Mutating a minibinder against a nucleotidyl transferase domain protein

The starting design is an 86-residue helical minibinder that rests mainly its third and fourth helices against the target, a polymerase nucleotidyl transferase domain-containing protein from Hyphomicrobiales. All structures here are modeled, so every effect on binding is a prediction, not a measurement.

Target sequence: MNRTEALKRLRAFTGALKERGATSLYLFGSTSRNEANSQSDLDLFLDYNPRSKFSAFDLVAAKRLLQEGLGVDVDLTTRSGLHPLIRKKVEAEATRVF

Starting design: FEKSPEELFEATLERVFRRHPEHKRIFIEAKENAEAPEDFPEVVNIMYRQFAWIIKELERREGDVSDERAIDVAEDWLIEQIEFLR

Here is the predicted structure of the unmutated complex.
């Protein structure tokens, strides 16, 4: 899936993801760099309201929603789930979906 | 690394549980309180996939990396992931 196609398809999930507690969604990794092949995971991170009850289980639900709707493997985490070793680099290459 | 990525993840988790009994409790409670039996294994899988990526990136940056170094690097990050179970 190329970058343009990924962004278009991901934007269709904006309402559903916000309803589950996401405040933003970002694409990164090989798809964001337009280097993905048909076997590549879709690498994503999201923000959520820190005052909400959003937890790791909500993250699992969001991941399942995306994987079922897109038909591809999704690697989903939160911004804080990005280890400090990689966070700045990932944030610099990330494309905001919403 | 001498250990596999899976073994390093397990060793890191074991260290966290040994040093932080409160995080061991959070982890066990999350497993027990999961709404569906498949939810908790999937949570752990998300942690593991991120862990594997972290140690691969560490190896890429530093070359010949010890098992101890990998565990040291991931310990605080794993504590934060366990807190997210709450």
């Amino acid at each position: 899936m190329n970058r343009t196609e990924a962004l278009k398809r991901l934007r269709a999930f904006t309402g559903a993801l916000k309803e589950r507690g996401a405040t933003s969604l970002y694409l990164f990794g090989s798809t964001s760099r337009n280097e993905a092949n048909s076997q590549s995971d879709l690498d994503l991170f999201l923000d959520y309201n820190p005052r909400s009850k959003f937890s790791a289980f909500d993250l699992v639900a969001a991941k399942r929603l995306l994987q079922e709707g897109l038909g591809v493997d999704v690697d989903l985490t939160t911004r804080s789930g990005l280890h400090p070793l990689i966070r700045k680099k990932v944030e610099a290459e990330a494309t905001r979906v919403f | 690394f001498e250990k596999s990525p899976e073994e390093l993840f397990e060793a890191t988790l074991e260290r966290v549980f040994r040093r932080h009994p409160e995080h061991k409790r959070i982890f066990i409670e999350a497993k027990e309180n999961a709404e569906a039996p498949e939810d908790f294994p999937e949570v752990v899988n998300i942690m593991y996939r991120q862990f594997a990526w972290i140690i691969k990136e560490l190896e890429r940056r530093e070359g010949d990396v010890s098992d101890e170094r990998a565990i040291d690097v991931a310990e605080d990050w794993l504590i934060e992931q366990i807190e997210f179970l709450r």

The binder's V43, I46 and F84 cover a hydrophobic patch around target A56, F57, L59 and V60, while its I54, L58 and W77 meet the loop carrying target H83 and L85. Binder D39, E42 and R49 add salt bridges. Each variant is made from, and compared with, the best binder so far, called the parent sequence.

Does E38Y/E42P reduce the binder's predicted affinity for the target?

Prediction: Yes, affinity seems to decrease. Position 38 only grazes target R64 either way. P42 still meets target V60 but loses the salt bridge to target K63, and binder D39 loses its bridge to target R64. Proline may disturb this end of the third helix, though the two mutations cannot be separated.

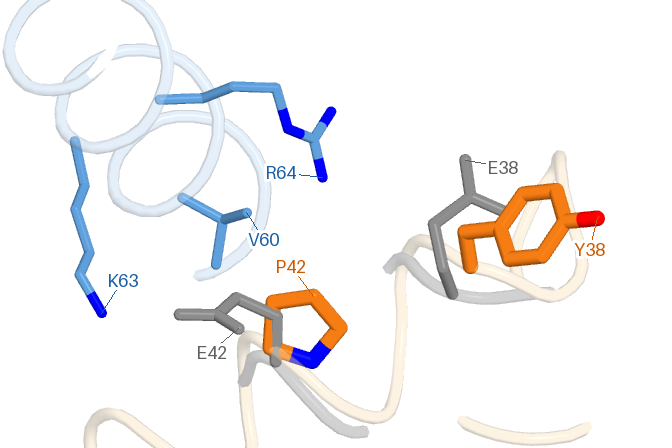
E38Y/E42P beside target V60, K63 and R64, with old side chains gray, new ones orange and target residues blue. The close-ups each come from a single predicted structure, whose polar contacts are dashed; the description keeps to bonds found in a majority of the models.

Would you keep the A34L/E57D variant or drop it?

Prediction: Drop it; modeled binding suffers badly. L34 lies against target F57 as alanine does, and D57 keeps target I86 while gaining a salt bridge to target K89. However, binder L58 and R61 stop packing against target L85, and binder F84 loses its backbone hydrogen bond to target A56. These losses may outweigh the new bridge.

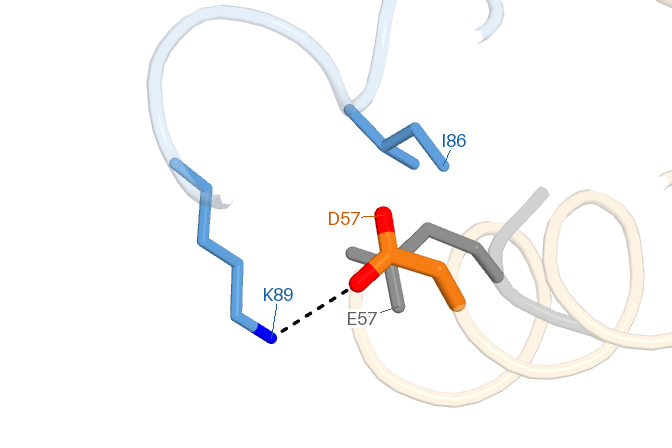
E57D with target I86 and K89.

Is V73A/A74I harmful or helpful?

Prediction: Neither, apparently. In the fourth helix, position 73 hydrogen-bonds to target H83 through its backbone, which alanine can do as well as valine. Position 74 hardly reaches that histidine with either side chain.

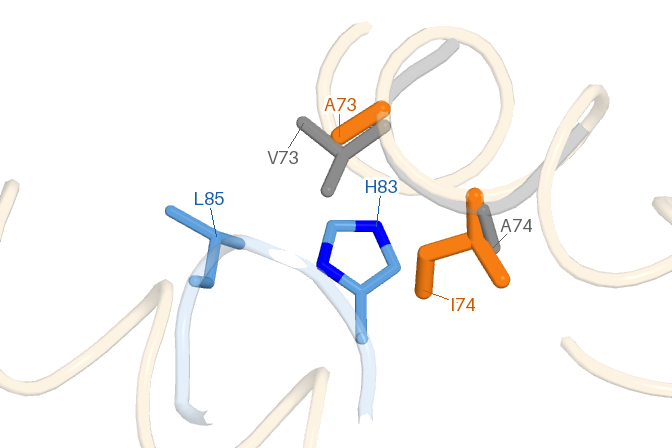
V73A/A74I near target H83 and L85.

True or false: with F40Y/E42Y, the binder is no longer expected to bind as well as the parent sequence?

Prediction: True, it binds far less well in the model. Position 40 stays at the fringe of target F57. Y42 rests on target V60 but has no charge to pair with target K63. The added bulk may fit poorly, but these modest contact changes do not fully explain so large a drop.

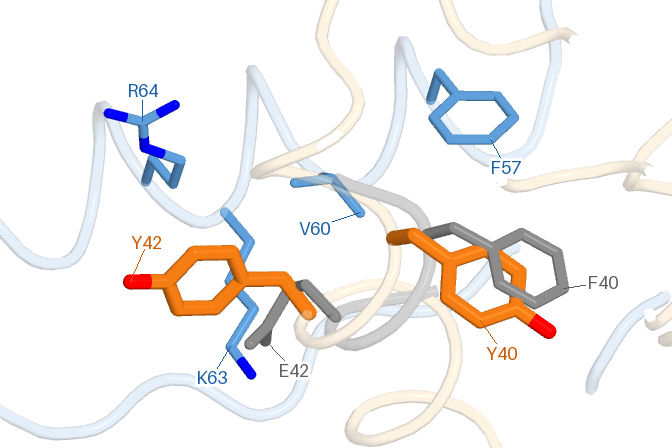
F40Y/E42Y with target F57, V60, K63 and R64.

How does Q81Y compare with the parent sequence in predicted affinity?

Prediction: It falls short. Glutamine only brushes target S80 and G81, whereas tyrosine presses against that glycine. Meanwhile the backbone bond between binder F84 and target A56 disappears, suggesting that the ring nudges the fourth helix out of place.

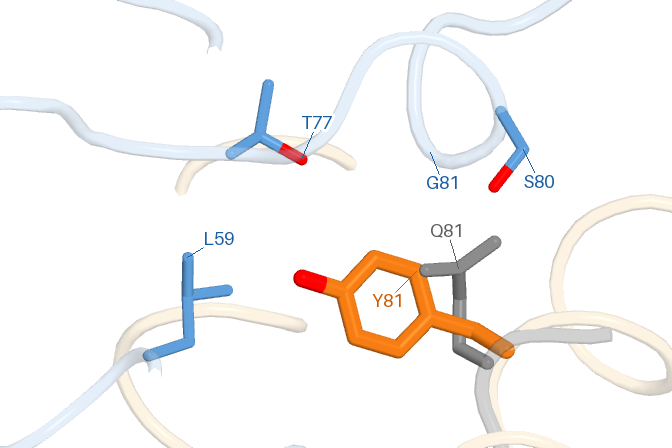
Q81Y with target L59, T77, S80 and G81.

What's the likely effect of E57K/F84Y?

Prediction: Likely a large loss in binding. Binder F84 nestles among target Y48, F54, S55, A56, L59 and T78. Tyrosine loses target L59 and the backbone bond to target A56, perhaps because its hydroxyl suits this largely nonpolar pocket poorly. K57 keeps target I86 but reverses a charge, and binder L58 leaves target L85, so either mutation could contribute.

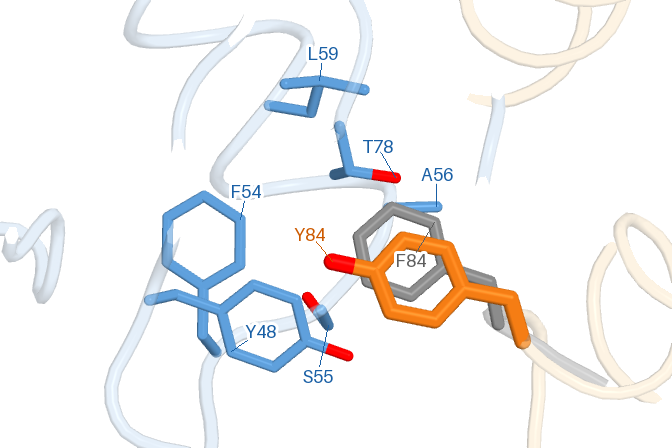
F84Y among target Y48, F54, S55, A56, L59 and T78.

Does L85G reduce the binder's predicted affinity?

Prediction: Yes, it seems to. The binder's own residue 85 makes little contact with target A56 and F57 in either form, but its neighbor F84 loses the backbone bond to target A56. Flexible glycine probably loosens the end of the helix.

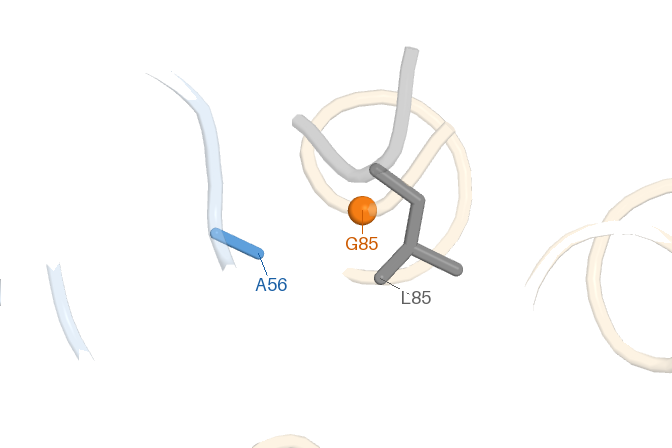
Binder L85G near target A56.

Would you keep A74K/W77H or drop it?

Prediction: Drop it; computed binding suffers greatly. K74 has no lasting contact with the target. H77 preserves tryptophan's hydrogen bond to the backbone of target G81 and its contact with target H83, but binder F84 loses target Y48. The smaller ring may support this region less well, although the lysine could also matter.

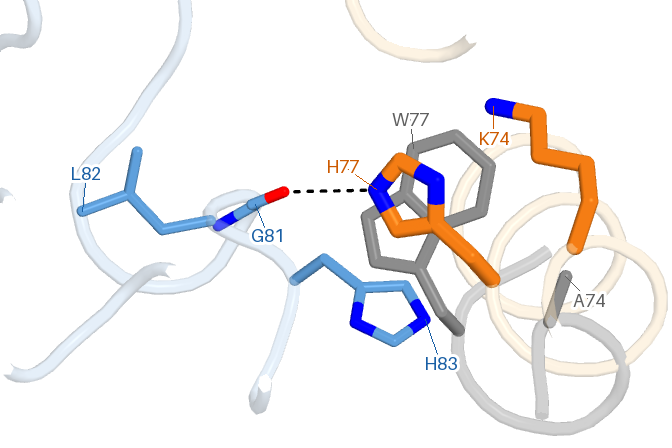
A74K/W77H beside target G81, L82 and H83.

Is E42M/E57L harmful or helpful?

Prediction: Apparently neither. M42 trades the salt bridge for packing along target V60, K63 and R64, and L57 still meets target I86. Binder L58 and R61 lose their packing against target L85. Neither that packing nor the bridge seems indispensable, so their loss alone is unlikely to explain the earlier drops.

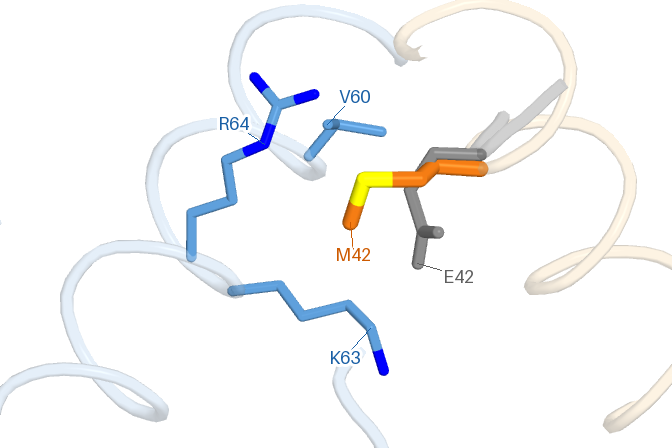
E42M with target V60, K63 and R64.

True or false: with L85Q, predicted binding falls below that of the parent sequence?

Prediction: False; it is expected to bind better, and L85Q is carried forward. Like leucine, glutamine only skims target A56 and F57, so the contacts do not explain the gain. A polar residue that favors a helix more than glycine does may simply suit this position.

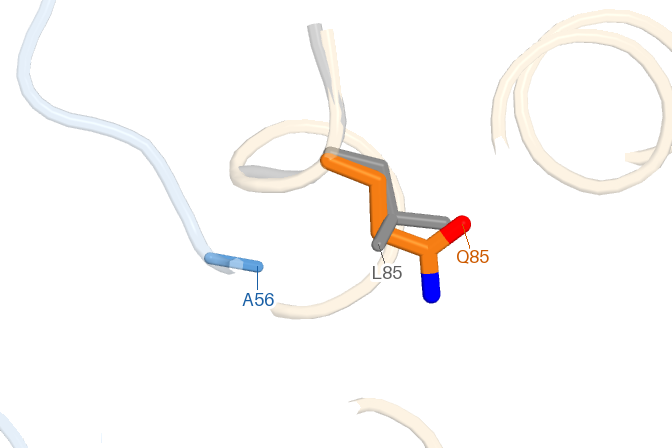
Binder L85Q near target A56.

How does R61Q compare with the new parent sequence in modeled affinity?

Prediction: It matches it closely. Glutamine stays against target L85 but gives up arginine's hydrogen bond to that residue's backbone, which suggests the bond adds little.

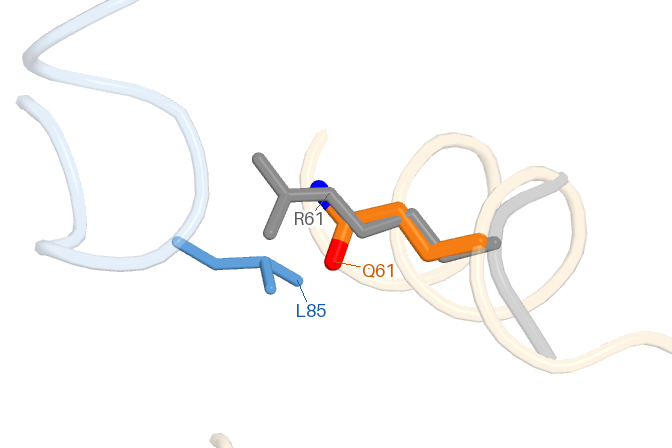
R61Q beside target L85.

What's the likely effect of E80K?

Prediction: Likely no real change. Glutamate scarcely reaches target S80 and lysine finds no steady partner, so the charge reversal probably lies too far out to matter.

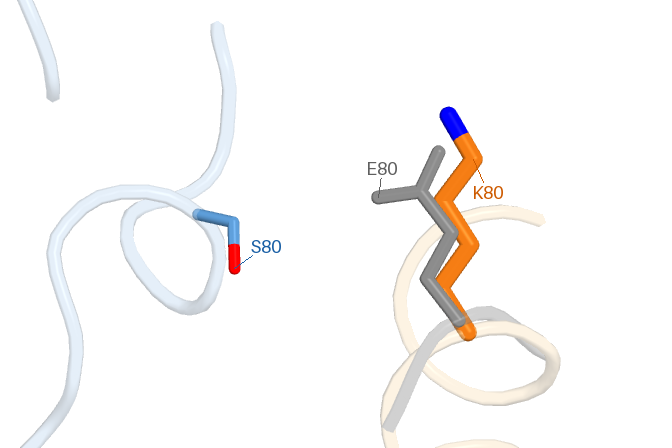
E80K near target S80.

Does E42D/W53R reduce the binder's predicted affinity?

Prediction: No, affinity seems to increase, and both mutations join L85Q in the parent sequence. R53 keeps tryptophan's contact with target F28, lies against target I86 and forms salt bridges with target D43 and D75. Target D75 also gains a hydrogen bond from binder Q50 while losing its bridge to binder R49. At position 42, the bridge moves from target K63 to target R64. A positive charge beside two aspartates is a plausible source of the gain, but this variant does not isolate it.

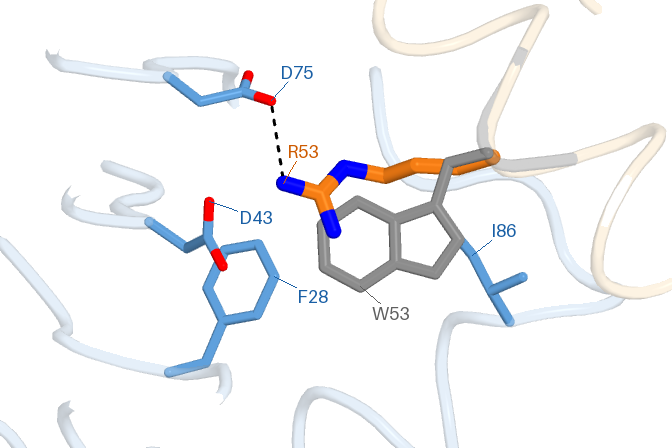
W53R with target F28, D43, D75 and I86.

Would you keep R53K/I54M or drop it?

Prediction: Either way; modeled binding hardly shifts, and the parent sequence stays. K53 loses target F28 but holds the bridges to target D43 and D75, consistent with charge being what counts here. M54 keeps target H83 and also reaches target L85, with no net benefit for the pair.

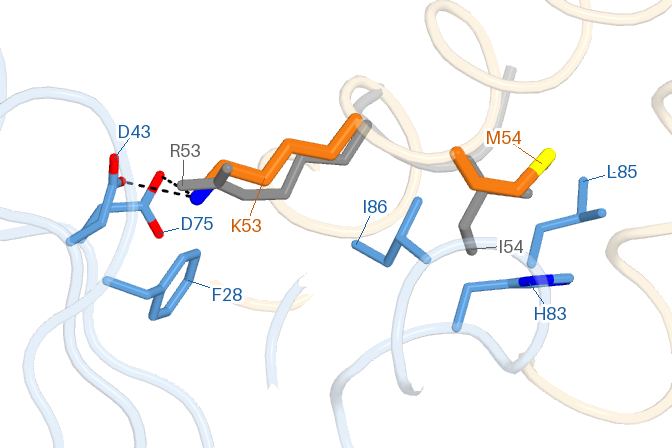
R53K/I54M with target F28, D43, D75, H83, L85 and I86.

Is D42E/R61Q harmful or helpful?

Prediction: Neither, it appears. E42 switches its bridge from target R64 back to target K63, and Q61 again drops the bond to target L85. Since R61Q alone is also neutral, either acid seems to serve at 42, which points to W53R as the likelier cause of the earlier gain.

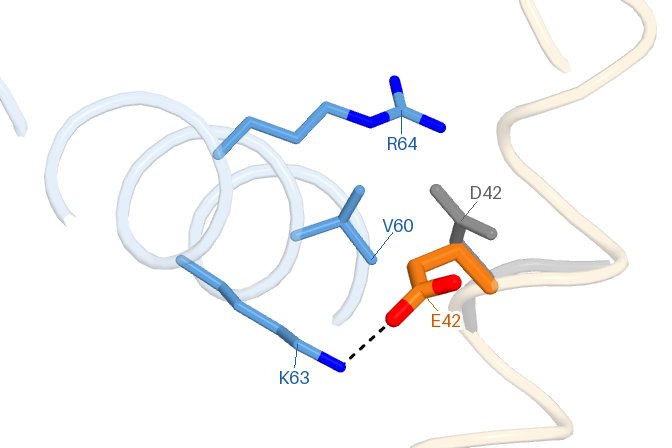
D42E with target V60, K63 and R64.

True or false: with V43A, the binder is no longer predicted to bind as well as the parent sequence?

Prediction: True, modeled binding is weaker. From the third helix, valine spans target A56, F57 and V60, while alanine reaches only the phenylalanine. Binder A30 also loses target F57, and binder F84 loses its backbone bond. The branched side chain seems to fill space that a methyl group cannot.

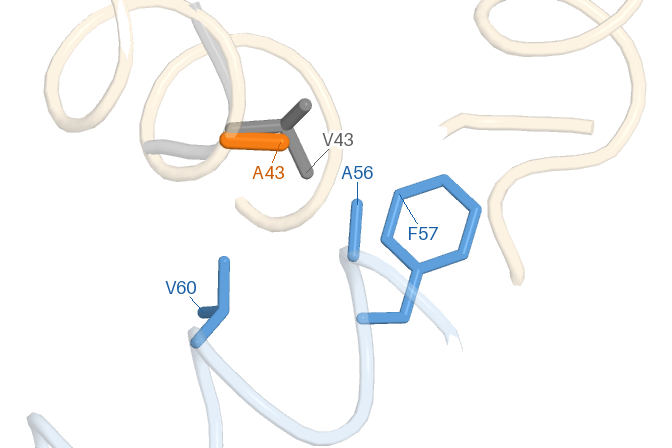
V43A with target A56, F57 and V60.

The best design overall carries E42D/W53R/L85Q and is predicted to bind far better than the start.

Final design: FEKSPEELFEATLERVFRRHPEHKRIFIEAKENAEAPEDFPDVVNIMYRQFARIIKELERREGDVSDERAIDVAEDWLIEQIEFQR

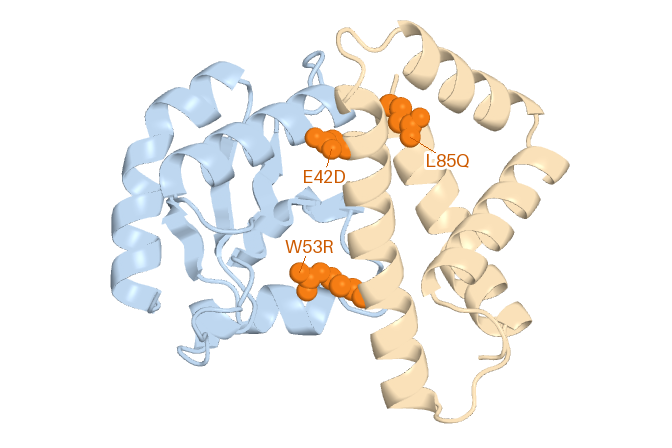
The final complex, with the target pale blue, the binder pale orange and the side chains of E42D/W53R/L85Q as orange spheres.

What does this target want from a binder? The predictions favor a hydrophobic center, with binder V43 and I46 against the helix bearing target V60, and F84 in its pocket with its backbone bonded to target A56. Every variant that loses this bond fares worse. They also favor arginine or lysine at binder position 53, facing target D43 and D75, glutamine at binder position 85, and keeping binder W77 against target H83. Either acid serves at binder position 42, and positions 61 and 80 tolerate the mutations tried.

The predictions argue against alanine at binder position 43, tyrosine at 81 and glycine at 85. E42P, E42Y, W77H and F84Y also call for caution, though each appears only alongside another mutation.